The target is MraZ, a bacterial transcriptional regulator. Its binding site is a largely helical surface near the C-terminus, bordered by strands and loops, where hydrophobic patches lie among many acidic side chains.

Target sequence: MFLGEYQHSVDGKGRVVMPAKFRDRLENGLVVTKGQERCLYVFPLDRWEEEVAKVNRLPRTNRQNRNYARSFFGAASDQQIDKQGRVQIPQALRTYGDLEKDVVVVGVADRVEIWNAAAWVALSDEADQFYADIQEALSEEGI

Starting design, an 87-residue minibinder: QSPKIAKFLEKAEEAYQRMRRRYFAPRFKAYYRRRRRRHHGGGDDDDDGGFNPYAAYKEFLKNNPRLKRAFRREFKRVLKKILKAIQ

Predicted starting complex, target first:
């Protein structure tokens, strides 16, 4: 189980520190690949096979599913955590995720995600404004 | 109808998040780089505070009221389209 967000950096060799709390689940190896939202997904090996099965079950008639599967498998890179707790991120994946110096490493239950720090923060929820706009729209329609 | 309202809220949240990524993320990335560069001052200042990306985002929104108004205007338009599509 991976939980929480952690602010980290990409070093000069393209390595990202995994939070200490995540390392036991990743110690036997991991796979880094493209995520759906211009982020990177990191799977422990035991979860990788399950995730492969999920992606393979997506309907092939859907162009979005075919594109996702192509990106998911074609970009996948098996990696190891080094002695410093770092994971090498291939340049192609760093480019896909727009990874710059500052990143956020996020636990999303059964996987880890790596995001450009600014992109992640721009996802910040402004719930009060969202609900105010929703209520205004519903009120204007007489609902 | 409760089912119509539930569907509307689901679609509205999806659109809201998609629009935040389109409107704010690219512009905040540029702001973030400049703000981060100013914070990195060669070690002259005390480092007790560190750089806070969430505070930088709030500052970005405060400094870009026209962008925030443009986002809200477009979001209201999108909400009306979702309501019509659910009818």
């Amino acid at each position: 189980m991976f939980l929480g967000e952690y602010q980290h950096s990409v070093d000069g060799k393209g390595r990202v520190v995994m939070p200490a709390k995540f390392r036991d689940r990743l110690e036997n190896g991991l796979v880094v690949t493209k995520g759906q939202e211009r982020c990177l997904y990191v799977f422990p090996l035991d979860r990788w096979e399950e995730e492969v099965a999920k992606v393979n079950r997506l309907p092939r008639t859907n162009r979005q599913n075919r594109n996702y599967a192509r990106s998911f498998f074609g970009a996948a890179s098996d990696q190891q955590i080094d002695k410093q707790g770092r994971v090498q991120i291939p340049q192609a994946l760093r480019t896909y995720g727009d990874l710059e110096k500052d990143v956020v490493v996020v636990g999303v239950a059964d996987r880890v995600e790596i995001w450009n720090a600014a992109a992640w923060v721009a996802l910040s929820d402004e719930a009060d404004q969202f609900y105010a706009d929703i209520q205004e729209a519903l009120s204007e329609e007489g609902i | 109808q409760s089912p119509k309202i539930a569907k509307f809220l689901e679609k509205a949240e999806e659109a809201y998040q998609r629009m935040r990524r389109r409107y704010f993320a690219p512009r905040f990335k540029a702001y973030y780089r400049r703000r981060r560069r100013r914070h990195h001052g060669g070690g002259d200042d005390d480092d007790d505070g560190g750089f806070n990306p969430y505070a930088a985002y709030k500052e970005f929104l405060k400094n870009n009221p026209r962008l925030k108004r443009a986002f809200r205007r477009e979001f209201k338009r999108v909400l009306k389209k979702i309501l019509k599509a659910i009818q």

All structures and binding outcomes described here are computed predictions, not measurements.

In the starting design, helix 1 of the binder runs from the hydrophobic target residues F130, I134 and L138 to the acidic target residues D98, E100 and D102. Helix 2 covers target V121, and helix 3 follows the target from Q129 to E141. Each candidate carries one or more binder mutations and is compared with the template, the best design up to that point.

## Candidate 1: R33A

R33A, in helix 1, is predicted to diminish binding. In the template, R33 forms a salt bridge with target E100. Alanine has neither the charge nor the reach to replace it, which probably accounts for the loss, although the candidate cannot be placed reliably on the target. The starting design remains the template.

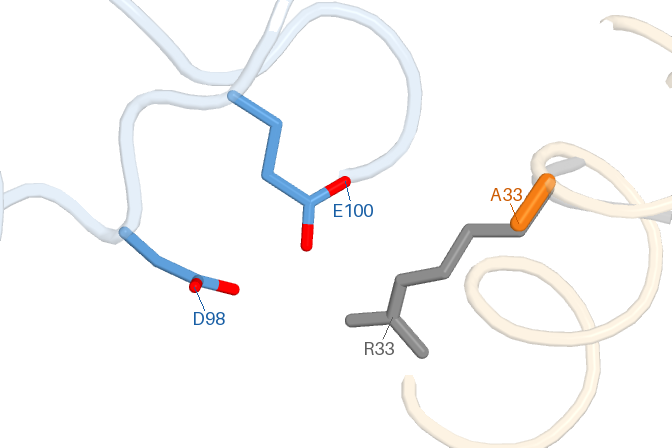
R33A is shown near target D98 and E100, with the old side chain in gray, the new one in orange and the target residues in blue. Here and below, any dashes link polar atoms that lie close in one sampled model; the text follows the consensus of the predictions, so the two can differ.

## Candidate 2: Y16N

With Y16N in helix 1, predicted affinity increases greatly. Both tyrosine and asparagine rest against target F130, and binder R20, one turn away, gains a contact with target L123. The smaller side chain may let the helix settle more comfortably, but the contacts do not fully explain so large a gain. This candidate becomes the template.

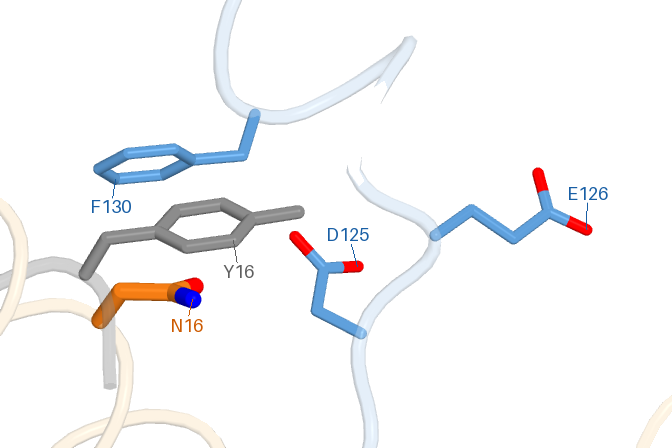
Y16N is shown with target D125, E126 and F130.

## Candidate 3: F28T

The helix 1 mutation F28T is expected to reduce affinity sharply. The phenylalanine ring covers a nonpolar patch formed by target A118, V121 and A122, whereas the threonine candidate has no dependable binding position. A short, polar side chain probably leaves this patch uncovered, and its β-branching may also strain the helix. F28 is retained.

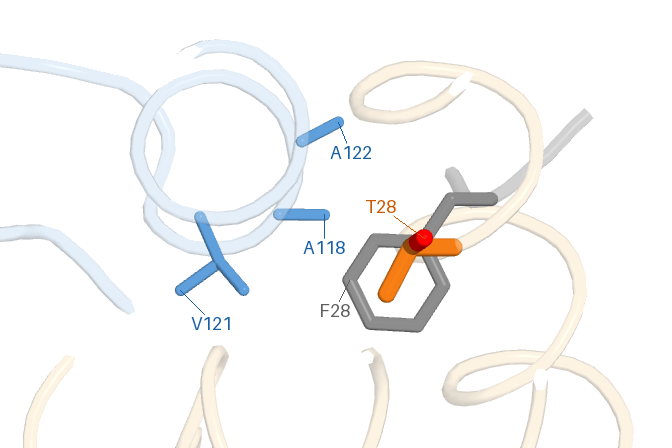
F28T is laid onto the template's pose beside target A118, V121 and A122.

## Candidate 4: Q17R

Q17R, also in helix 1, is predicted to boost binding. Glutamine only grazes target L123, while arginine forms a salt bridge with target E37. The longer, positive side chain appears to put an underused position to work on an acidic loop. Q17R joins Y16N in the template.

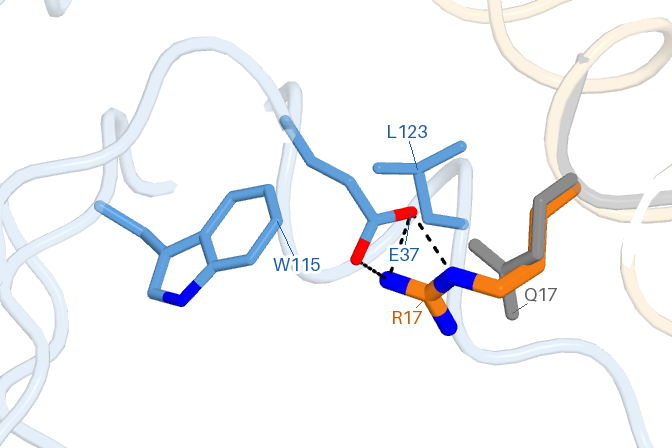
Q17R is shown with target E37, W115 and L123.

## Candidate 5: E13R, F28L, K29E, K76Y

This candidate combines E13R, F28L and K29E in helix 1 with K76Y in helix 3, and it is predicted to bind more weakly. K29E loses the salt bridge to target D98 and, despite a hydrogen bond to target N116, puts a negative charge near target E100. L28 keeps contact with target A118 and V121 but not A122, and binder Y32 loses its hold on target D102.

Elsewhere, R13 exchanges contact with target F130 for a hydrogen bond to target Y131. Y76 gives up the salt bridge to target E136, instead lying against target E136 and A137 and hydrogen bonding to target E140. The charge reversal at position 29 is a plausible cause of the decline, but its effect is not isolated. None of the mutations is kept.

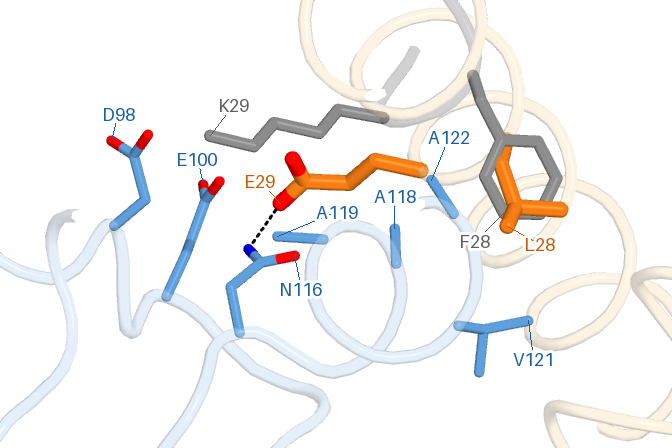
K29E and F28L are shown with target D98, E100, N116, A118, A119, V121 and A122.

## Candidate 6: Y54R

Y54R, in helix 2, leaves predicted affinity about the same. Tyrosine hydrogen bonds to target E5 and W120. Arginine instead forms salt bridges with target E5 and D125 and a hydrogen bond to target S124, while preserving contact with target V121. One set of polar interactions seems to replace another of similar value, and the template is unchanged.

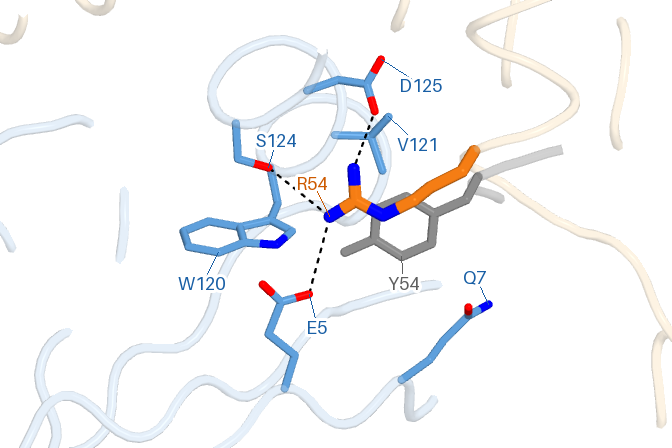
Y54R is shown with target E5, Q7, W120, V121, S124 and D125.

## Candidate 7: R33Q

Predicted affinity decreases with R33Q in helix 1. Glutamine still reaches target E100, but through a neutral hydrogen bond in place of the salt bridge. Together with R33A, this suggests that the positive charge matters and that polarity alone is insufficient. The template keeps R33.

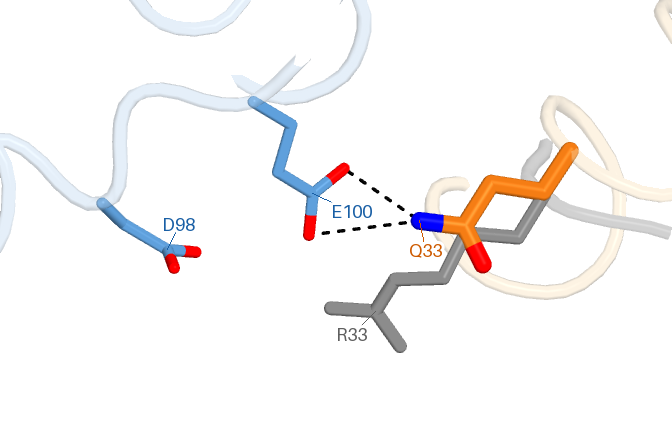
R33Q is shown with target D98 and E100.

## Candidate 8: A25Q, R36E, Y57G, L79V

A25Q and R36E in helix 1, Y57G in helix 2 and L79V in helix 3 are together predicted to diminish binding severely. No reliable complex emerges, so interpretation rests on the template, where A25 only brushes target A122 and R36 pairs with target D102. Y57 covers target V121 and A122, and L79 sits against target D133, I134 and A137.

Glutamate at position 36 would probably repel its former partner. Glycine removes an aromatic ring and tends to loosen a helix, and valine has less reach than leucine. Any of these could contribute, and the whole set is discarded.

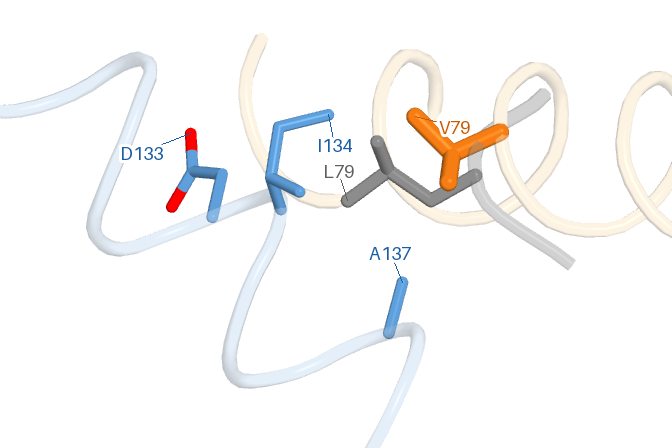
L79V is shown with target D133, I134 and A137.

## Candidate 9: K84R

K84R, near the end of helix 3, is expected to have little effect on affinity. Lysine makes marginal contact with target E141, and arginine forms a salt bridge with it. An ion pair at the rim of an interface competes with water, which may explain why it adds so little. The mutation is not carried forward.

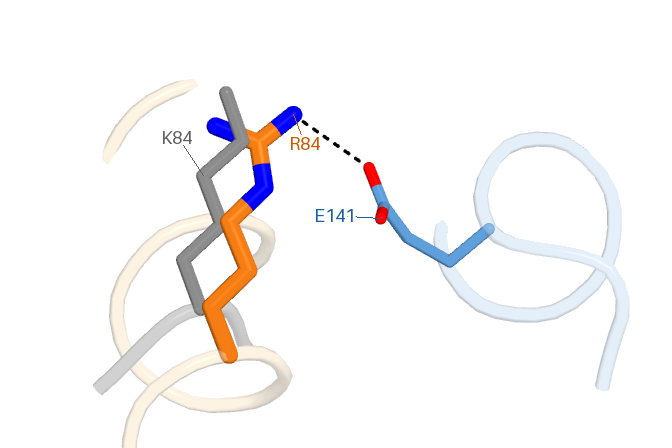
K84R is shown with target E141.

## Candidate 10: V78T

The candidate carrying V78T in helix 3 is predicted to bind about as well as the template. Neither valine nor the similarly shaped threonine makes lasting contact with the target, consistent with a position outside the interface. V78 stays.

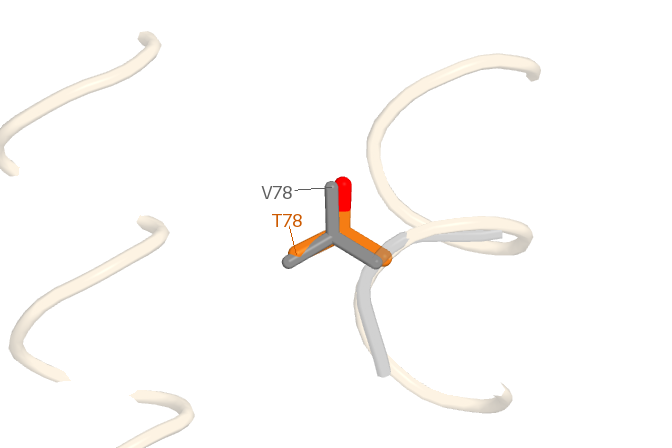
V78T is shown with no target residue close enough to be drawn.

## Candidate 11: L9I, R20W, R33M, Y54D

With L9I, R20W and R33M in helix 1 and Y54D in helix 2, predicted affinity decreases steeply. The candidate's placement is too uncertain to assign new contacts. In the template, L9 touches target I134, R20 lies along target L123 and D125, R33 pairs with target E100, and Y54 hydrogen bonds to target E5 and W120.

Removing the arginines and adding an aspartate near target E5 probably makes the binder a poorer match for this acidic surface. The altered shapes at positions 9 and 20 may also matter. The template stands.

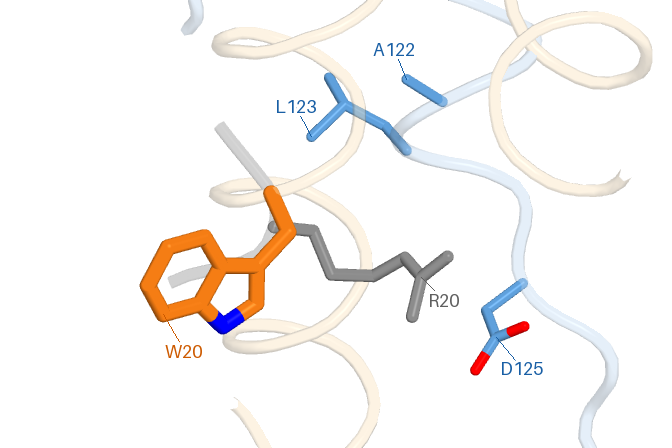
R20W is laid onto the template's pose beside target A122, L123 and D125.

## Candidate 12: K80R

Predicted binding is essentially unchanged by K80R in helix 3. Lysine and arginine each form a salt bridge with target E140, so either positive side chain appears adequate here. The template retains K80.

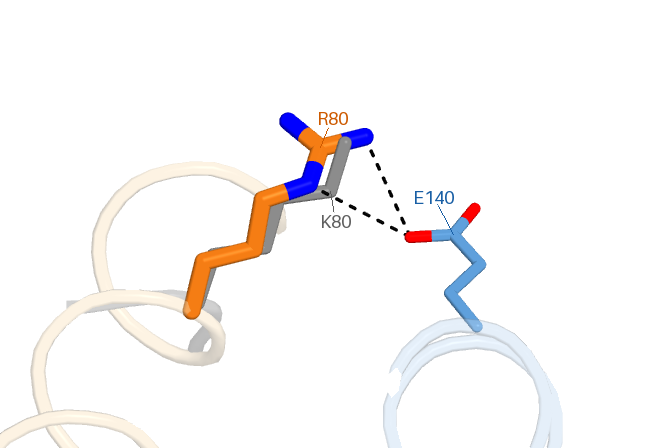
K80R is shown with target E140.

## Candidate 13: E13A, R17L, Y32A, P53V

A candidate with E13A, R17L and Y32A in helix 1 and P53V in helix 2 is predicted to bind worse. A13 retains little contact with target F130, and L17 rests on target L123 at the cost of the salt bridge to target E37. Y32A removes the ring and hydroxyl that engage target D102, leaving only a faint contact with target A118.

Whereas proline contacts only target Q7, V53 adds a backbone hydrogen bond to it and reaches target A117 and V121. Binder F51 also gains a backbone hydrogen bond to target Q7, while binder Y54 loses its bond to target W120. The losses in helix 1 may outweigh any benefit around position 53. None of these mutations is adopted.

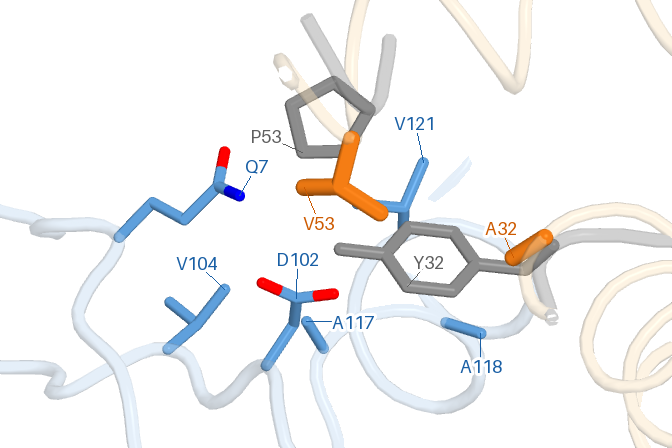
P53V and Y32A are shown with target Q7, D102, V104, A117, A118 and V121.

## Candidate 14: E13K

E13K, in helix 1, makes no appreciable difference to predicted affinity. Both side chains lie against target F130, although binder I5 loses contact with target I143. Tolerance of a charge reversal suggests that position 13 acts mainly through the hydrocarbon portion of its side chain. E13 remains in the template.

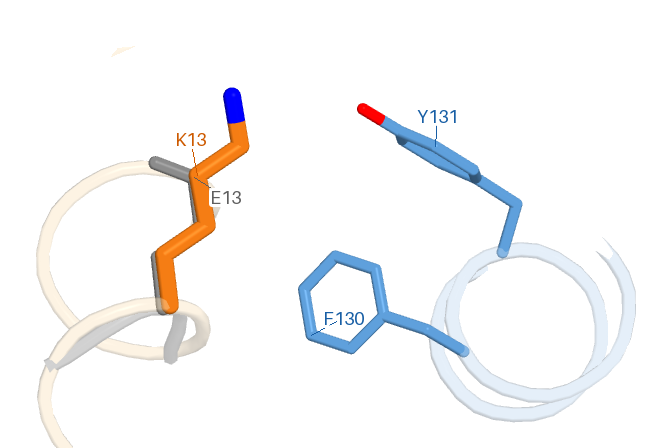
E13K is shown with target F130 and Y131.

## Candidate 15: R20E

R20E, another charge reversal in helix 1, is expected to reduce affinity greatly. Arginine lies along target L123 and D125, whereas glutamate makes only glancing contact with target A122, L123 and E126. The shorter side chain loses packing and is probably repelled by target D125 and E126. A new contact between binder P53 and target V121 does not make up the difference, and R20 is kept.

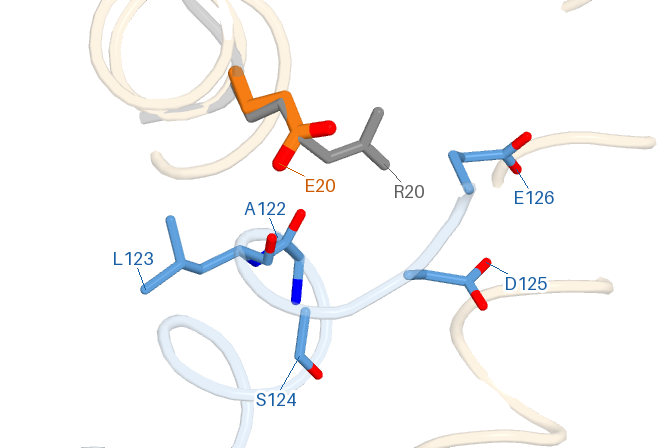
R20E is shown with target A122, L123, S124, D125 and E126.

## Candidate 16: K29R

With K29R in helix 1, the candidate is predicted to bind more weakly. Lysine pairs with target D98 and lies across target A118 and A119. Arginine forms salt bridges with target D98 and E100 and still touches target A118, but no longer A119. Its bulkier head may fit less well, though the contacts give no clear reason for the decline. The template keeps K29.

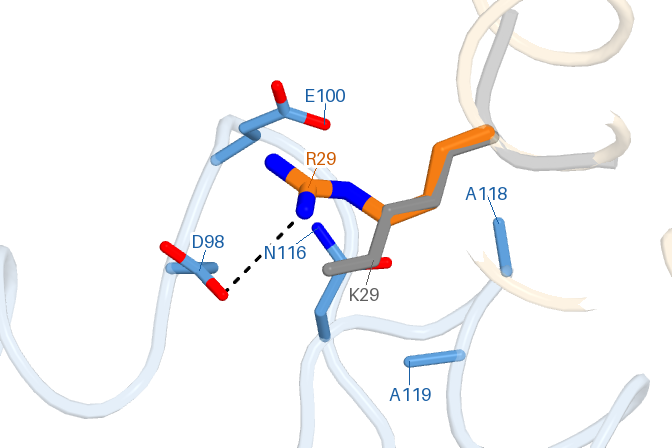
K29R is shown with target D98, E100, N116, A118 and A119.

## Candidate 17: K11L, P53V, Y54R, K68Y

K11L in helix 1, P53V and Y54R in helix 2 and K68Y in helix 3 are together expected to enhance affinity. V53 keeps proline's contact with target Q7 and extends to target D102, A117 and V121. R54 replaces the tyrosine's hydrogen bonds with salt bridges to target E5 and D125. Y68 rests against and hydrogen bonds to target E126, where lysine has no persistent partner. Position 11 stays off the interface.

Binder R20 also gains a salt bridge to target E126, while binder F28 loses contact with target V121 and A122. Y54R is neutral alone and the other mutations are never tested singly, so the gain can be assigned only to the combination. All four enter the template.

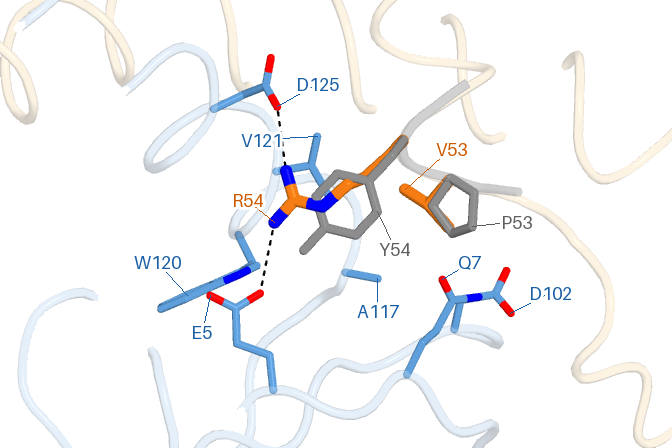
Y54R and P53V are shown with target E5, Q7, D102, A117, W120, V121 and D125.

## Candidate 18: L9Q, R17E, Y57A, K80E

The candidate bearing L9Q and R17E in helix 1, Y57A in helix 2 and K80E in helix 3 is predicted to bind far worse. It finds no well-defined position on the target. In the template, L9 contacts target I134, R17 pairs with target E37, Y57 covers target V121, A122 and D125, and K80 just reaches target E140.

The mutations likely both strip away hydrophobic packing and set glutamates against acidic target residues, but their shares cannot be separated. None is retained.

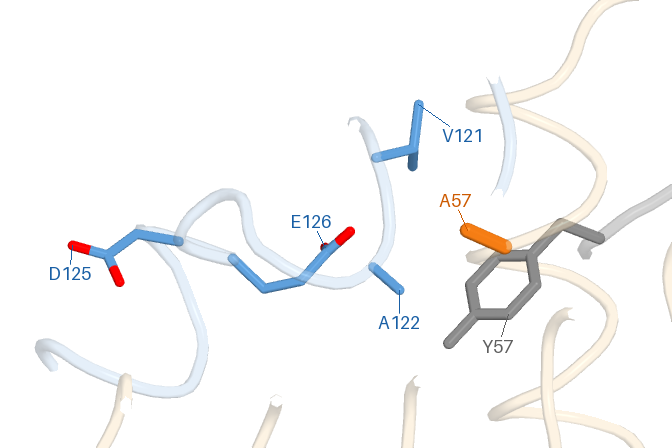
Y57A is shown with target V121, A122, D125 and E126.

## Candidate 19: R33L

R33L, in helix 1, is predicted to diminish binding. In this template, arginine forms salt bridges with target D98 and E100. Leucine scarcely reaches target E100, and binder K29 loses contact with target A119. As with alanine and glutamine, the missing positive charge is the likely cause. R33 is retained.

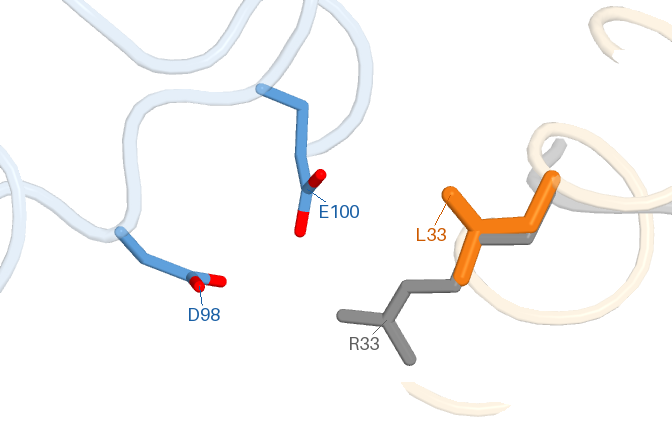
R33L is shown with target D98 and E100.

## Final design and interface preferences

Candidate 17 is the best design overall and is predicted to bind far more tightly than the starting design. It carries K11L, Y16N, Q17R, P53V, Y54R and K68Y.

Final sequence: QSPKIAKFLELAEEANRRMRRRYFAPRFKAYYRRRRRRHHGGGDDDDDGGFNVRAAYKEFLKNNPRLYRAFRREFKRVLKKILKAIQ

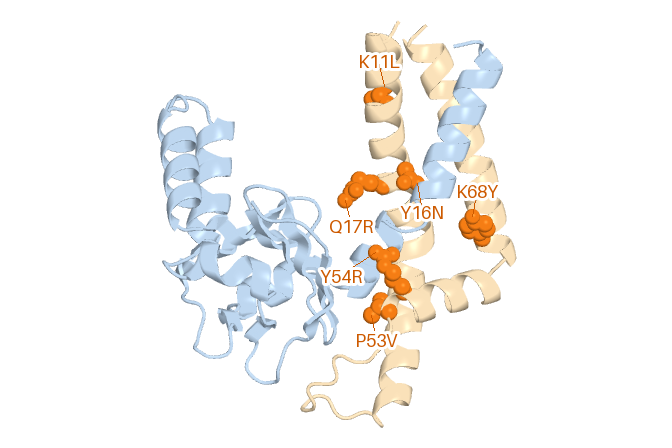
The whole final complex is shown with the target in pale blue, the binder in pale orange and the side chains that differ from the start as orange spheres.

The predictions favor positive side chains along helix 1 where it faces the target's acidic loops. Single mutations support arginine at binder position 17 for target E37, at 20 for target D125 and E126, and at 33 for target D98 and E100. At position 29, lysine is preferred even to arginine. Additional salt bridges do not necessarily help, as Y54R alone and K84R show.

The predictions also favor close packing on the target's nonpolar patches, with side chains sized to fit. Binder position 28 prefers phenylalanine to threonine near target A118, whereas position 16 prefers asparagine to the larger tyrosine beside target F130. Support for aromatic Y32, Y57 and Y68, aliphatic L9, V53 and L79, and basic R36 and R54 in the binder is less direct, resting on their contacts and on combined mutations. Positions 13, 78, 80 and 84 tolerate the single substitutions tested.

The changes to avoid, according to these predictions, are a neutral residue at binder position 33, a small polar one at 28, and probably the trimming of the aromatic rings at 32 and 57. Negative charge facing the target's acidic residues is also disfavored, most clearly at binder position 20.